# Nanobody designs against a bacterial retroviral-like aspartic protease

Target protease sequence: MAVIIKRIRLRGSKGEVERDAIFDSGATYSCIRPELAEALGMVEPLPEPMEFATAEDGRRVTALGRVTLNFYIGEYRFSDEFMVIEGLSDGVIIGAATLQKWRLKLDFERDEVIVDPRVTKLWLLAVKEVLCSDSPKG

Starting nanobody, numbered sequentially along the chain: EVQLVESGGGLVQAGGSLRLSCVASGITLGRYFLAWYRQPPGNERDWVATISSTGAAYADSVKGRFTVSRDNAKNTLYLQMNSLEPEDTATYYCWDSYYKIWGQGTLVTVSS

The predicted pose of the binder on its target:
Amino acid sequence: MAVIIKRIRLRGSKGEVERDAIFDSGATYSCIRPELAEALGMVEPLPEPMEFATAEDGRRVTALGRVTLNFYIGEYRFSDEFMVIEGLSDGVIIGAATLQKWRLKLDFERDEVIVDPRVTKLWLLAVKEVLCSDSPKG
Amino acid sequence: EVQLVESGGGLVQAGGSLRLSCVASGITLGRYFLAWYRQPPGNERDWVATISSTGAAYADSVKGRFTVSRDNAKNTLYLQMNSLEPEDTATYYCWDSYYKIWGQGTLVTVSS
């Protein structure tokens, strides 16, 4: 699996840090080390454990919790849940589900993560009719 | 020496209750996640419950009957088991995710 390493800012309700993250389309979910998770946000137990196969034959790791964090590439803000996993060497992985959610593309020729700025705009289009609630019947 | 020691298992009639304890020595019980697992006779180890700083989660088979809690002053993890059923018969283990260690287990036998 090809990966890109990029310096990002991570921010949760308890703090923020700037560090390298692995952008890895071979990881199903985004993952983070426990000490980083606890420093950054509110870590909650998963409703049930989540088991991950690793590249080592027969070796598995288990996530028991998750944390929701913002991460920033340049000035663009993204967010997702991160599974809390022991023993991540770099501490933070941005996985395939997060890449797909935010339409992040990996450009291995340029060693870049490509951002589509239009996905960072937040919409709530269904609110207009509620805001005119004092209108006549009809 | 770092170890986890479970206790409180035994023989109990269906409908009864037990409280399991897991006492840590040589470490402070994990800052992140603590869990209970159980291994029924002749079967694989099954997850029972997890506790973290923000809450707890339970396997469907034990929801409403079992409660996990911790006492940091006593460095102890608890599992309160109520309305026990024969299917709850197993060796119960505590697990500390930070140190990645298991206890030795305590046997719970529920008779019908």

All structures and outcomes below are computed predictions, plausible but untested by experiment.

## The binder's CDR loops

The first design combined Thr54Phe in CDR2 with Tyr98Glu in CDR3, and predicted affinity rose sharply. The starting nanobody had no reliable binding pose. Now Phe54 lay against target Met42, Val43 and Glu44, while Glu98 grazed target Glu86. Neither edit could be credited alone, and both entered the parent sequence, the best design so far.

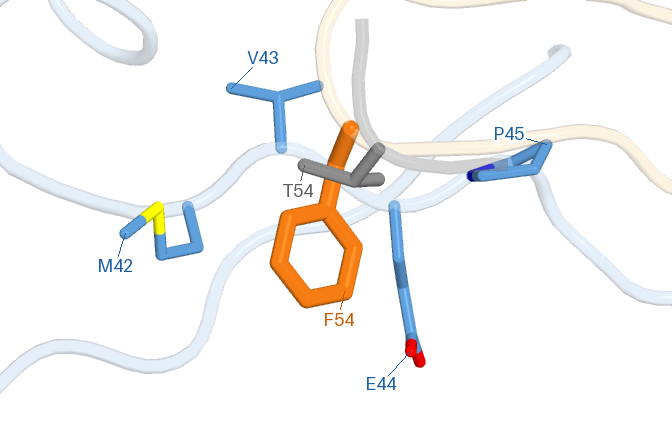
Thr54Phe beside target Met42, Val43, Glu44 and Pro45, with the old side chain gray, the new one orange and target residues blue. These views use one predicted model apiece and draw its polar contacts as dashes; the text follows the consensus of the predictions, so the two can differ.

Pairing Phe33Ile in CDR1 with Ser52Trp in CDR2 lowered predicted affinity greatly. Phe33 had covered a largely nonpolar target patch of Val43, Leu64, Gly65 and Val84, and Ser52 had hydrogen-bonded to the Val43 backbone. No convincing pose remained, perhaps through loss of the ring or crowding by tryptophan. The parent sequence was kept.

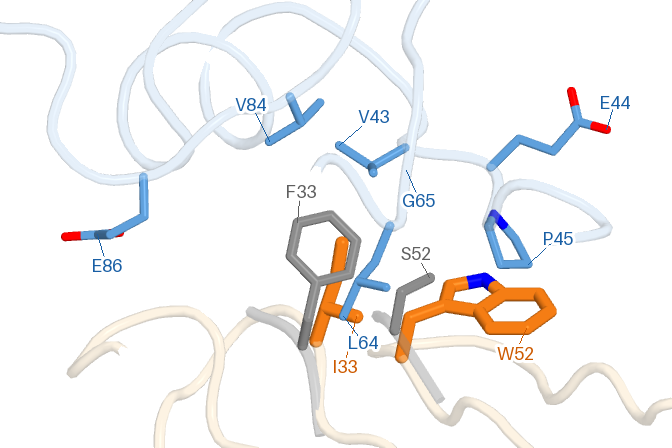
Phe33Ile and Ser52Trp near target Val43, Leu64, Gly65 and Val84.

With Phe33Leu and the CDR3 edit Ser97Ala, predicted affinity also fell steeply, and the pair was discarded. Besides losing the ring, the binder lost the hydroxyl through which Ser97 had bonded to target Glu86. Either loss could explain why the pose became uncertain.

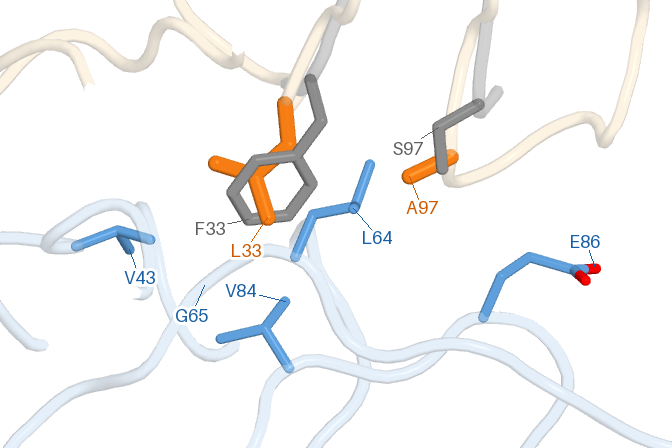
Phe33Leu and Ser97Ala near target Val43, Leu64, Val84 and Glu86.

Phe33Val with Ser53Val in CDR2 brought another large fall in predicted affinity and was set aside. Valine was much smaller than the ring it replaced, and at position 53 it could not reproduce serine's hydrogen bond to target Glu38. The model found no dependable pose.

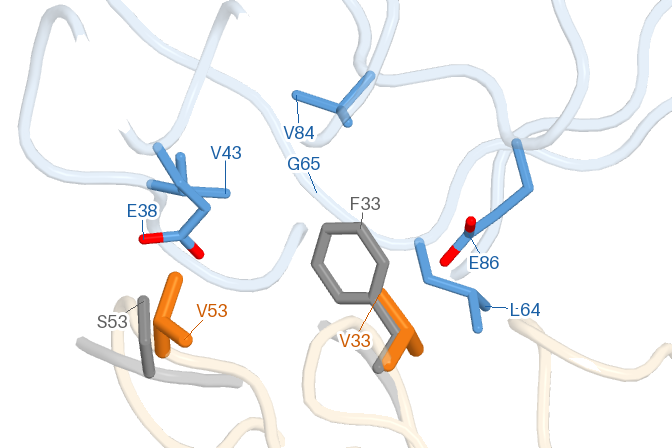
Phe33Val and Ser53Val laid onto the parent pose, near target Glu38, Val43, Leu64 and Val84.

The next design carried Tyr32Thr in CDR1 and Ala56His in CDR2, and predicted affinity dropped far below that of the parent sequence, which was retained. Tyr32 had spanned target Pro34, Glu35 and Glu38 on a helix, as well as Glu86, whereas Ala56 only brushed target Pro45. Shortening the tyrosine plausibly cost the pose, although the added histidine may have contributed.

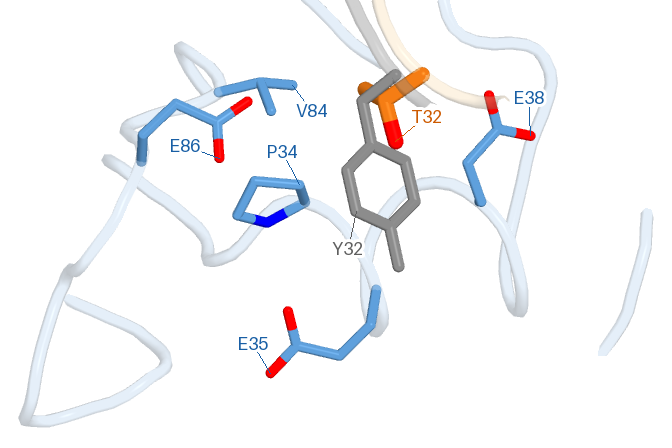
Tyr32Thr beside target Pro34, Glu35, Glu38 and Glu86.

## Around target Glu38 and Val43

Ser53Arg raised predicted affinity and was carried forward. Serine's hydrogen bond to target Glu38 became a salt bridge, and the surrounding contacts shifted. Phe33 left target Val43 but gained packing and a backbone hydrogen bond with Glu86. Phe54 reached Glu38, while Tyr32 withdrew from Glu35 and Glu38. The gain could have reflected arginine's charge, its length or this rearrangement.

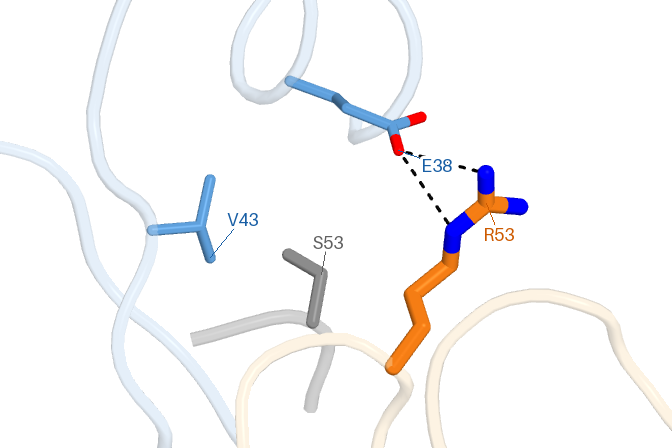
Ser53Arg beside target Glu38 and Val43.

When Phe33Ser was made alone, predicted affinity fell heavily. The ring had rested on target Leu64, Gly65, Val84 and Glu86, and with serine no credible pose was found. Serine retained the backbone groups that had bonded to Glu86, so the missing nonpolar surface was the likelier cause. Phe33 stayed.

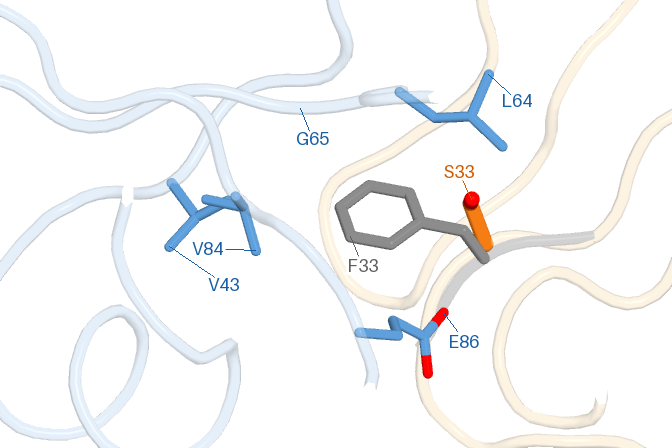
Phe33Ser laid onto the parent pose, near target Leu64, Gly65, Val84 and Glu86.

Predicted affinity rose with Phe54Ser, which joined the parent sequence. Phenylalanine had leaned on target Glu38 and Val43, whereas serine hydrogen-bonded to the Val43 backbone. Tyr32 regained Glu38, Ser52 settled against target Pro45, and Phe33 returned to Val43 while losing its backbone bond to Glu86. A small polar residue apparently suited this exposed backbone. The ring was therefore dispensable here, although the similar starting threonine had given no reliable pose in a different sequence context.

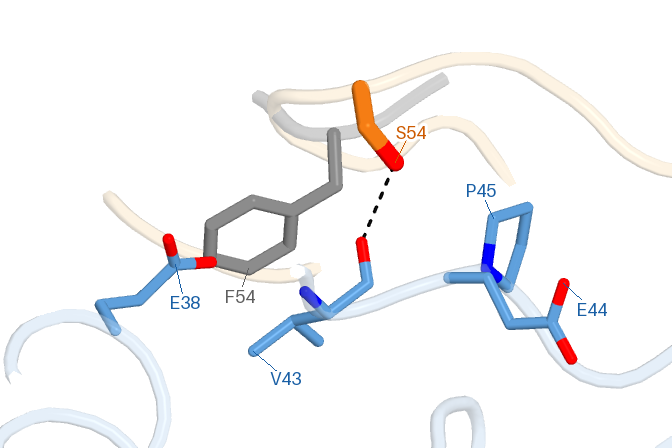
Phe54Ser beside target Glu38, Val43, Glu44 and Pro45.

## The surface at target Pro45 and Leu64

The CDR2 edits Ser52Met and Ala57Leu together cut predicted affinity severely and were not retained. Both original side chains had sat against target Pro45, and the enlarged pair gave no trustworthy pose. Space beside the proline may have been limited, though the design did not separate the two edits.

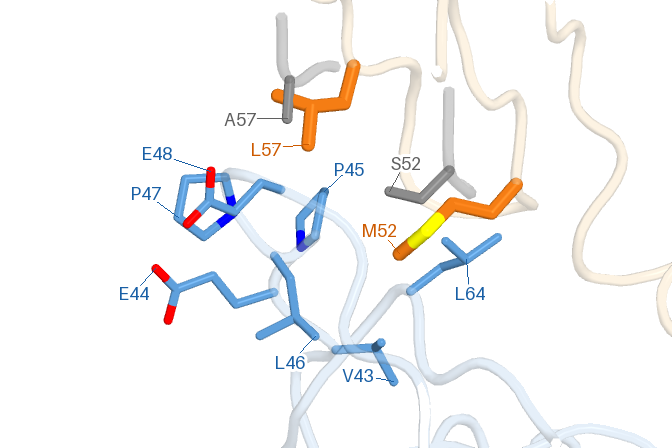
Ser52Met and Ala57Leu along the target loop from Val43 to Glu48.

Thr50Gly, also in CDR2, produced a large fall in predicted affinity, so threonine was kept. It had packed against target Leu64, and without it the pose was no longer reliable. Glycine removed that surface and may also have loosened the binder's backbone.

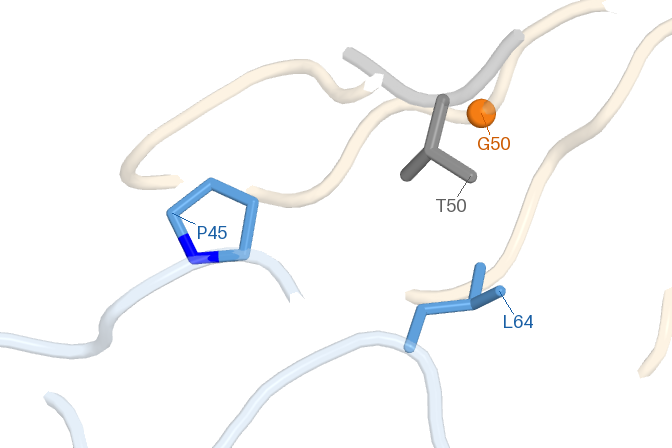
Thr50Gly near target Pro45 and Leu64.

Phe33Leu, now on its own, lowered predicted affinity markedly and was rejected. A pose survived, with leucine touching target Val43, Leu64, Gly65 and Val84, but neither it nor Tyr32 reached Glu86. Thr50 moved from Leu64 to Pro45, which Ala57 lost. New contacts from Ser52 to the Val43 backbone and from binder Lys100 to Glu86 did not compensate. Hydrophobicity alone thus seemed insufficient, and the patch probably needed the broad, flat ring.

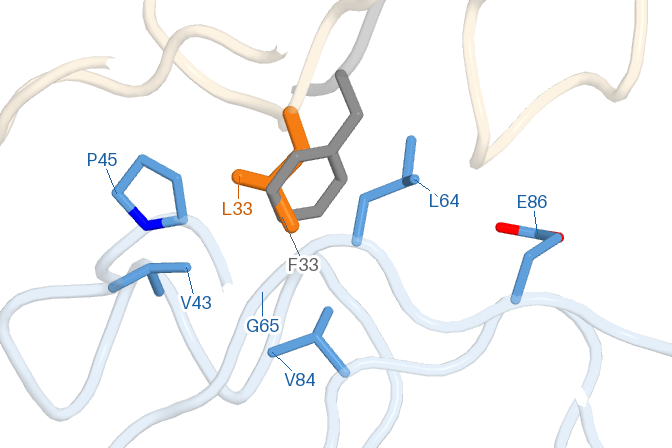
Phe33Leu against target Val43, Leu64, Gly65, Val84 and Glu86.

## The region around target Glu86

Combining Arg53Leu with Ser97Asn gave a rise in predicted affinity, and both edits were adopted. By this stage Arg53 merely packed against target Glu38, and leucine did likewise, suggesting that positive charge was not required. Asn97 preserved serine's hydrogen bond to target Glu86, added one to the backbone of target Thr62, and packed against Leu64 and Glu86, although Tyr32 lost its Glu86 contact. The longer amide offered a plausible explanation, but its effect was not isolated.

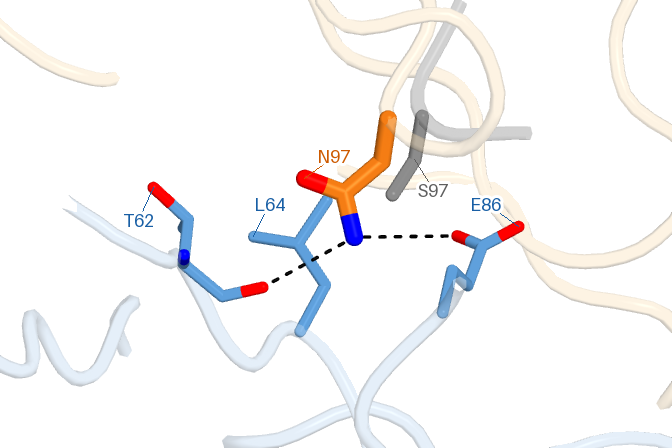
Ser97Asn among target Thr62, Leu64 and Glu86.

Glu98Gly left predicted affinity essentially unchanged, and the parent sequence kept glutamate. Glu98 had placed its negative charge near that of target Glu86, whereas glycine bonded to Glu86 through its backbone. The contacts did not explain why this seemingly favorable exchange brought no gain.

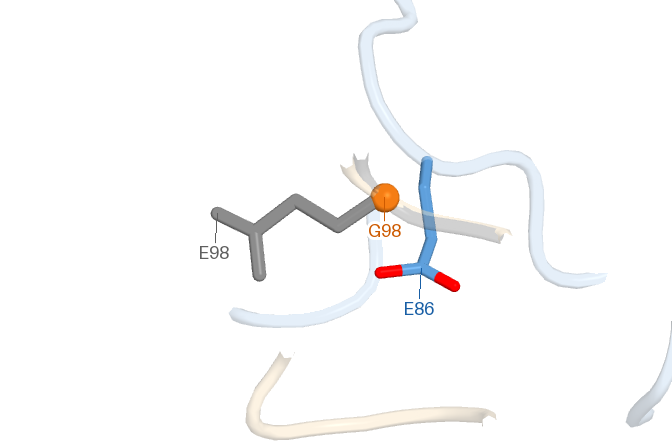
Glu98Gly beside target Glu86.

Under the CDR2 pair Thr50Arg and Tyr58His, predicted affinity fell steeply, and neither edit was kept. Thr50 had contacted target Leu64, while Tyr58 only skimmed target Pro47. A long, charged arginine beside the leucine may have prevented a stable pose, though the histidine could not be excluded as a cause.

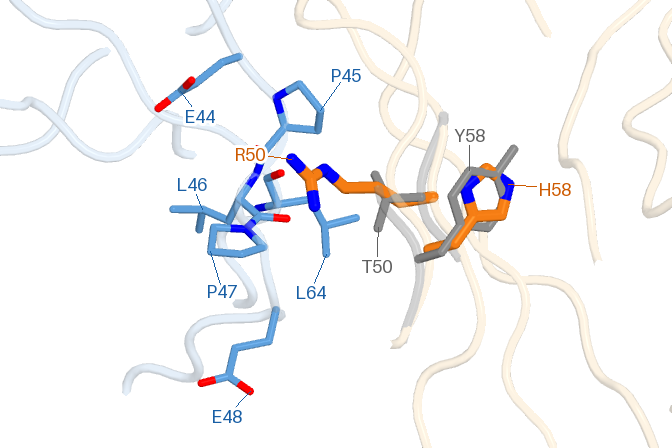
Thr50Arg and Tyr58His laid onto the parent pose, near target Pro45, Pro47 and Leu64.

Asn97Asp caused a large fall in predicted affinity and was dropped. Asparagine had linked the target's Thr62 backbone with Glu86, but aspartate yielded no reliable pose. Although similar in shape, it could not donate side-chain hydrogen bonds, and it probably repelled Glu86.

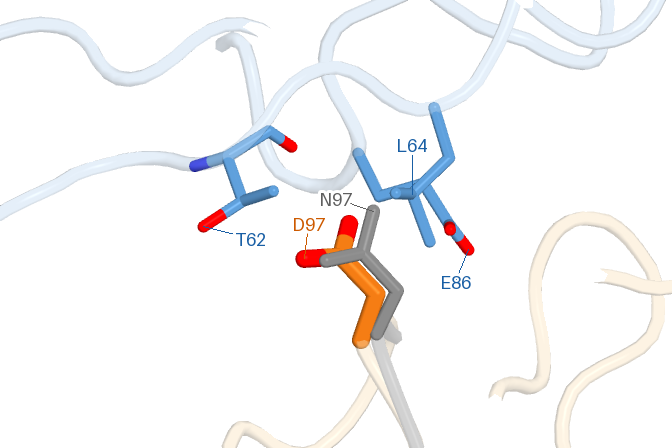
Asn97Asp laid onto the parent pose, near target Thr62, Leu64 and Glu86.

## The interface as a whole

The best design carried Ser53Leu, Thr54Ser, Ser97Asn and Tyr98Glu relative to the start, with a confidently modelled interface and far higher predicted affinity.

Final nanobody sequence: EVQLVESGGGLVQAGGSLRLSCVASGITLGRYFLAWYRQPPGNERDWVATISLSGAAYADSVKGRFTVSRDNAKNTLYLQMNSLEPEDTATYYCWDNEYKIWGQGTLVTVSS

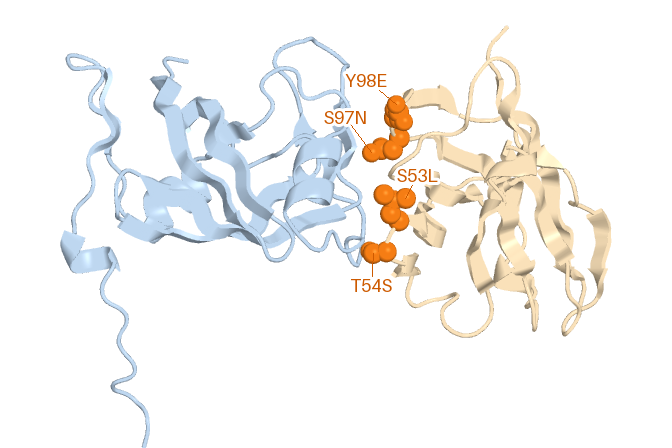
The final complex, with the target pale blue, the binder pale orange and side chains that differ from the start shown as orange spheres.

The predictions favored an aromatic ring at binder position 33, covering target Val43, Leu64, Gly65 and Val84 and reaching Glu86. Beside it, compact Thr50 suited target Leu64. They also favored a neutral hydrogen-bond donor at position 97, with asparagine joining target Thr62 and Glu86, and a small polar residue at position 54 facing the Val43 backbone. Target Glu38 accepted a longer side chain at position 53, either charged or nonpolar.

Tyr32 on the target helix and small residues at binder positions 52 and 57 near target Pro45 appeared worth keeping, although they were changed only in paired edits. Framework Trp47 lay on target Pro47, Glu48 and Pro49, and binder Lys100 bonded to the Glu86 backbone, but neither was varied. Position 98 accepted glutamate and glycine about equally. The predictions argued most directly against shrinking Phe33, removing the Thr50 side chain or placing a negative charge at position 97, and more tentatively against adding bulk beside target Pro45.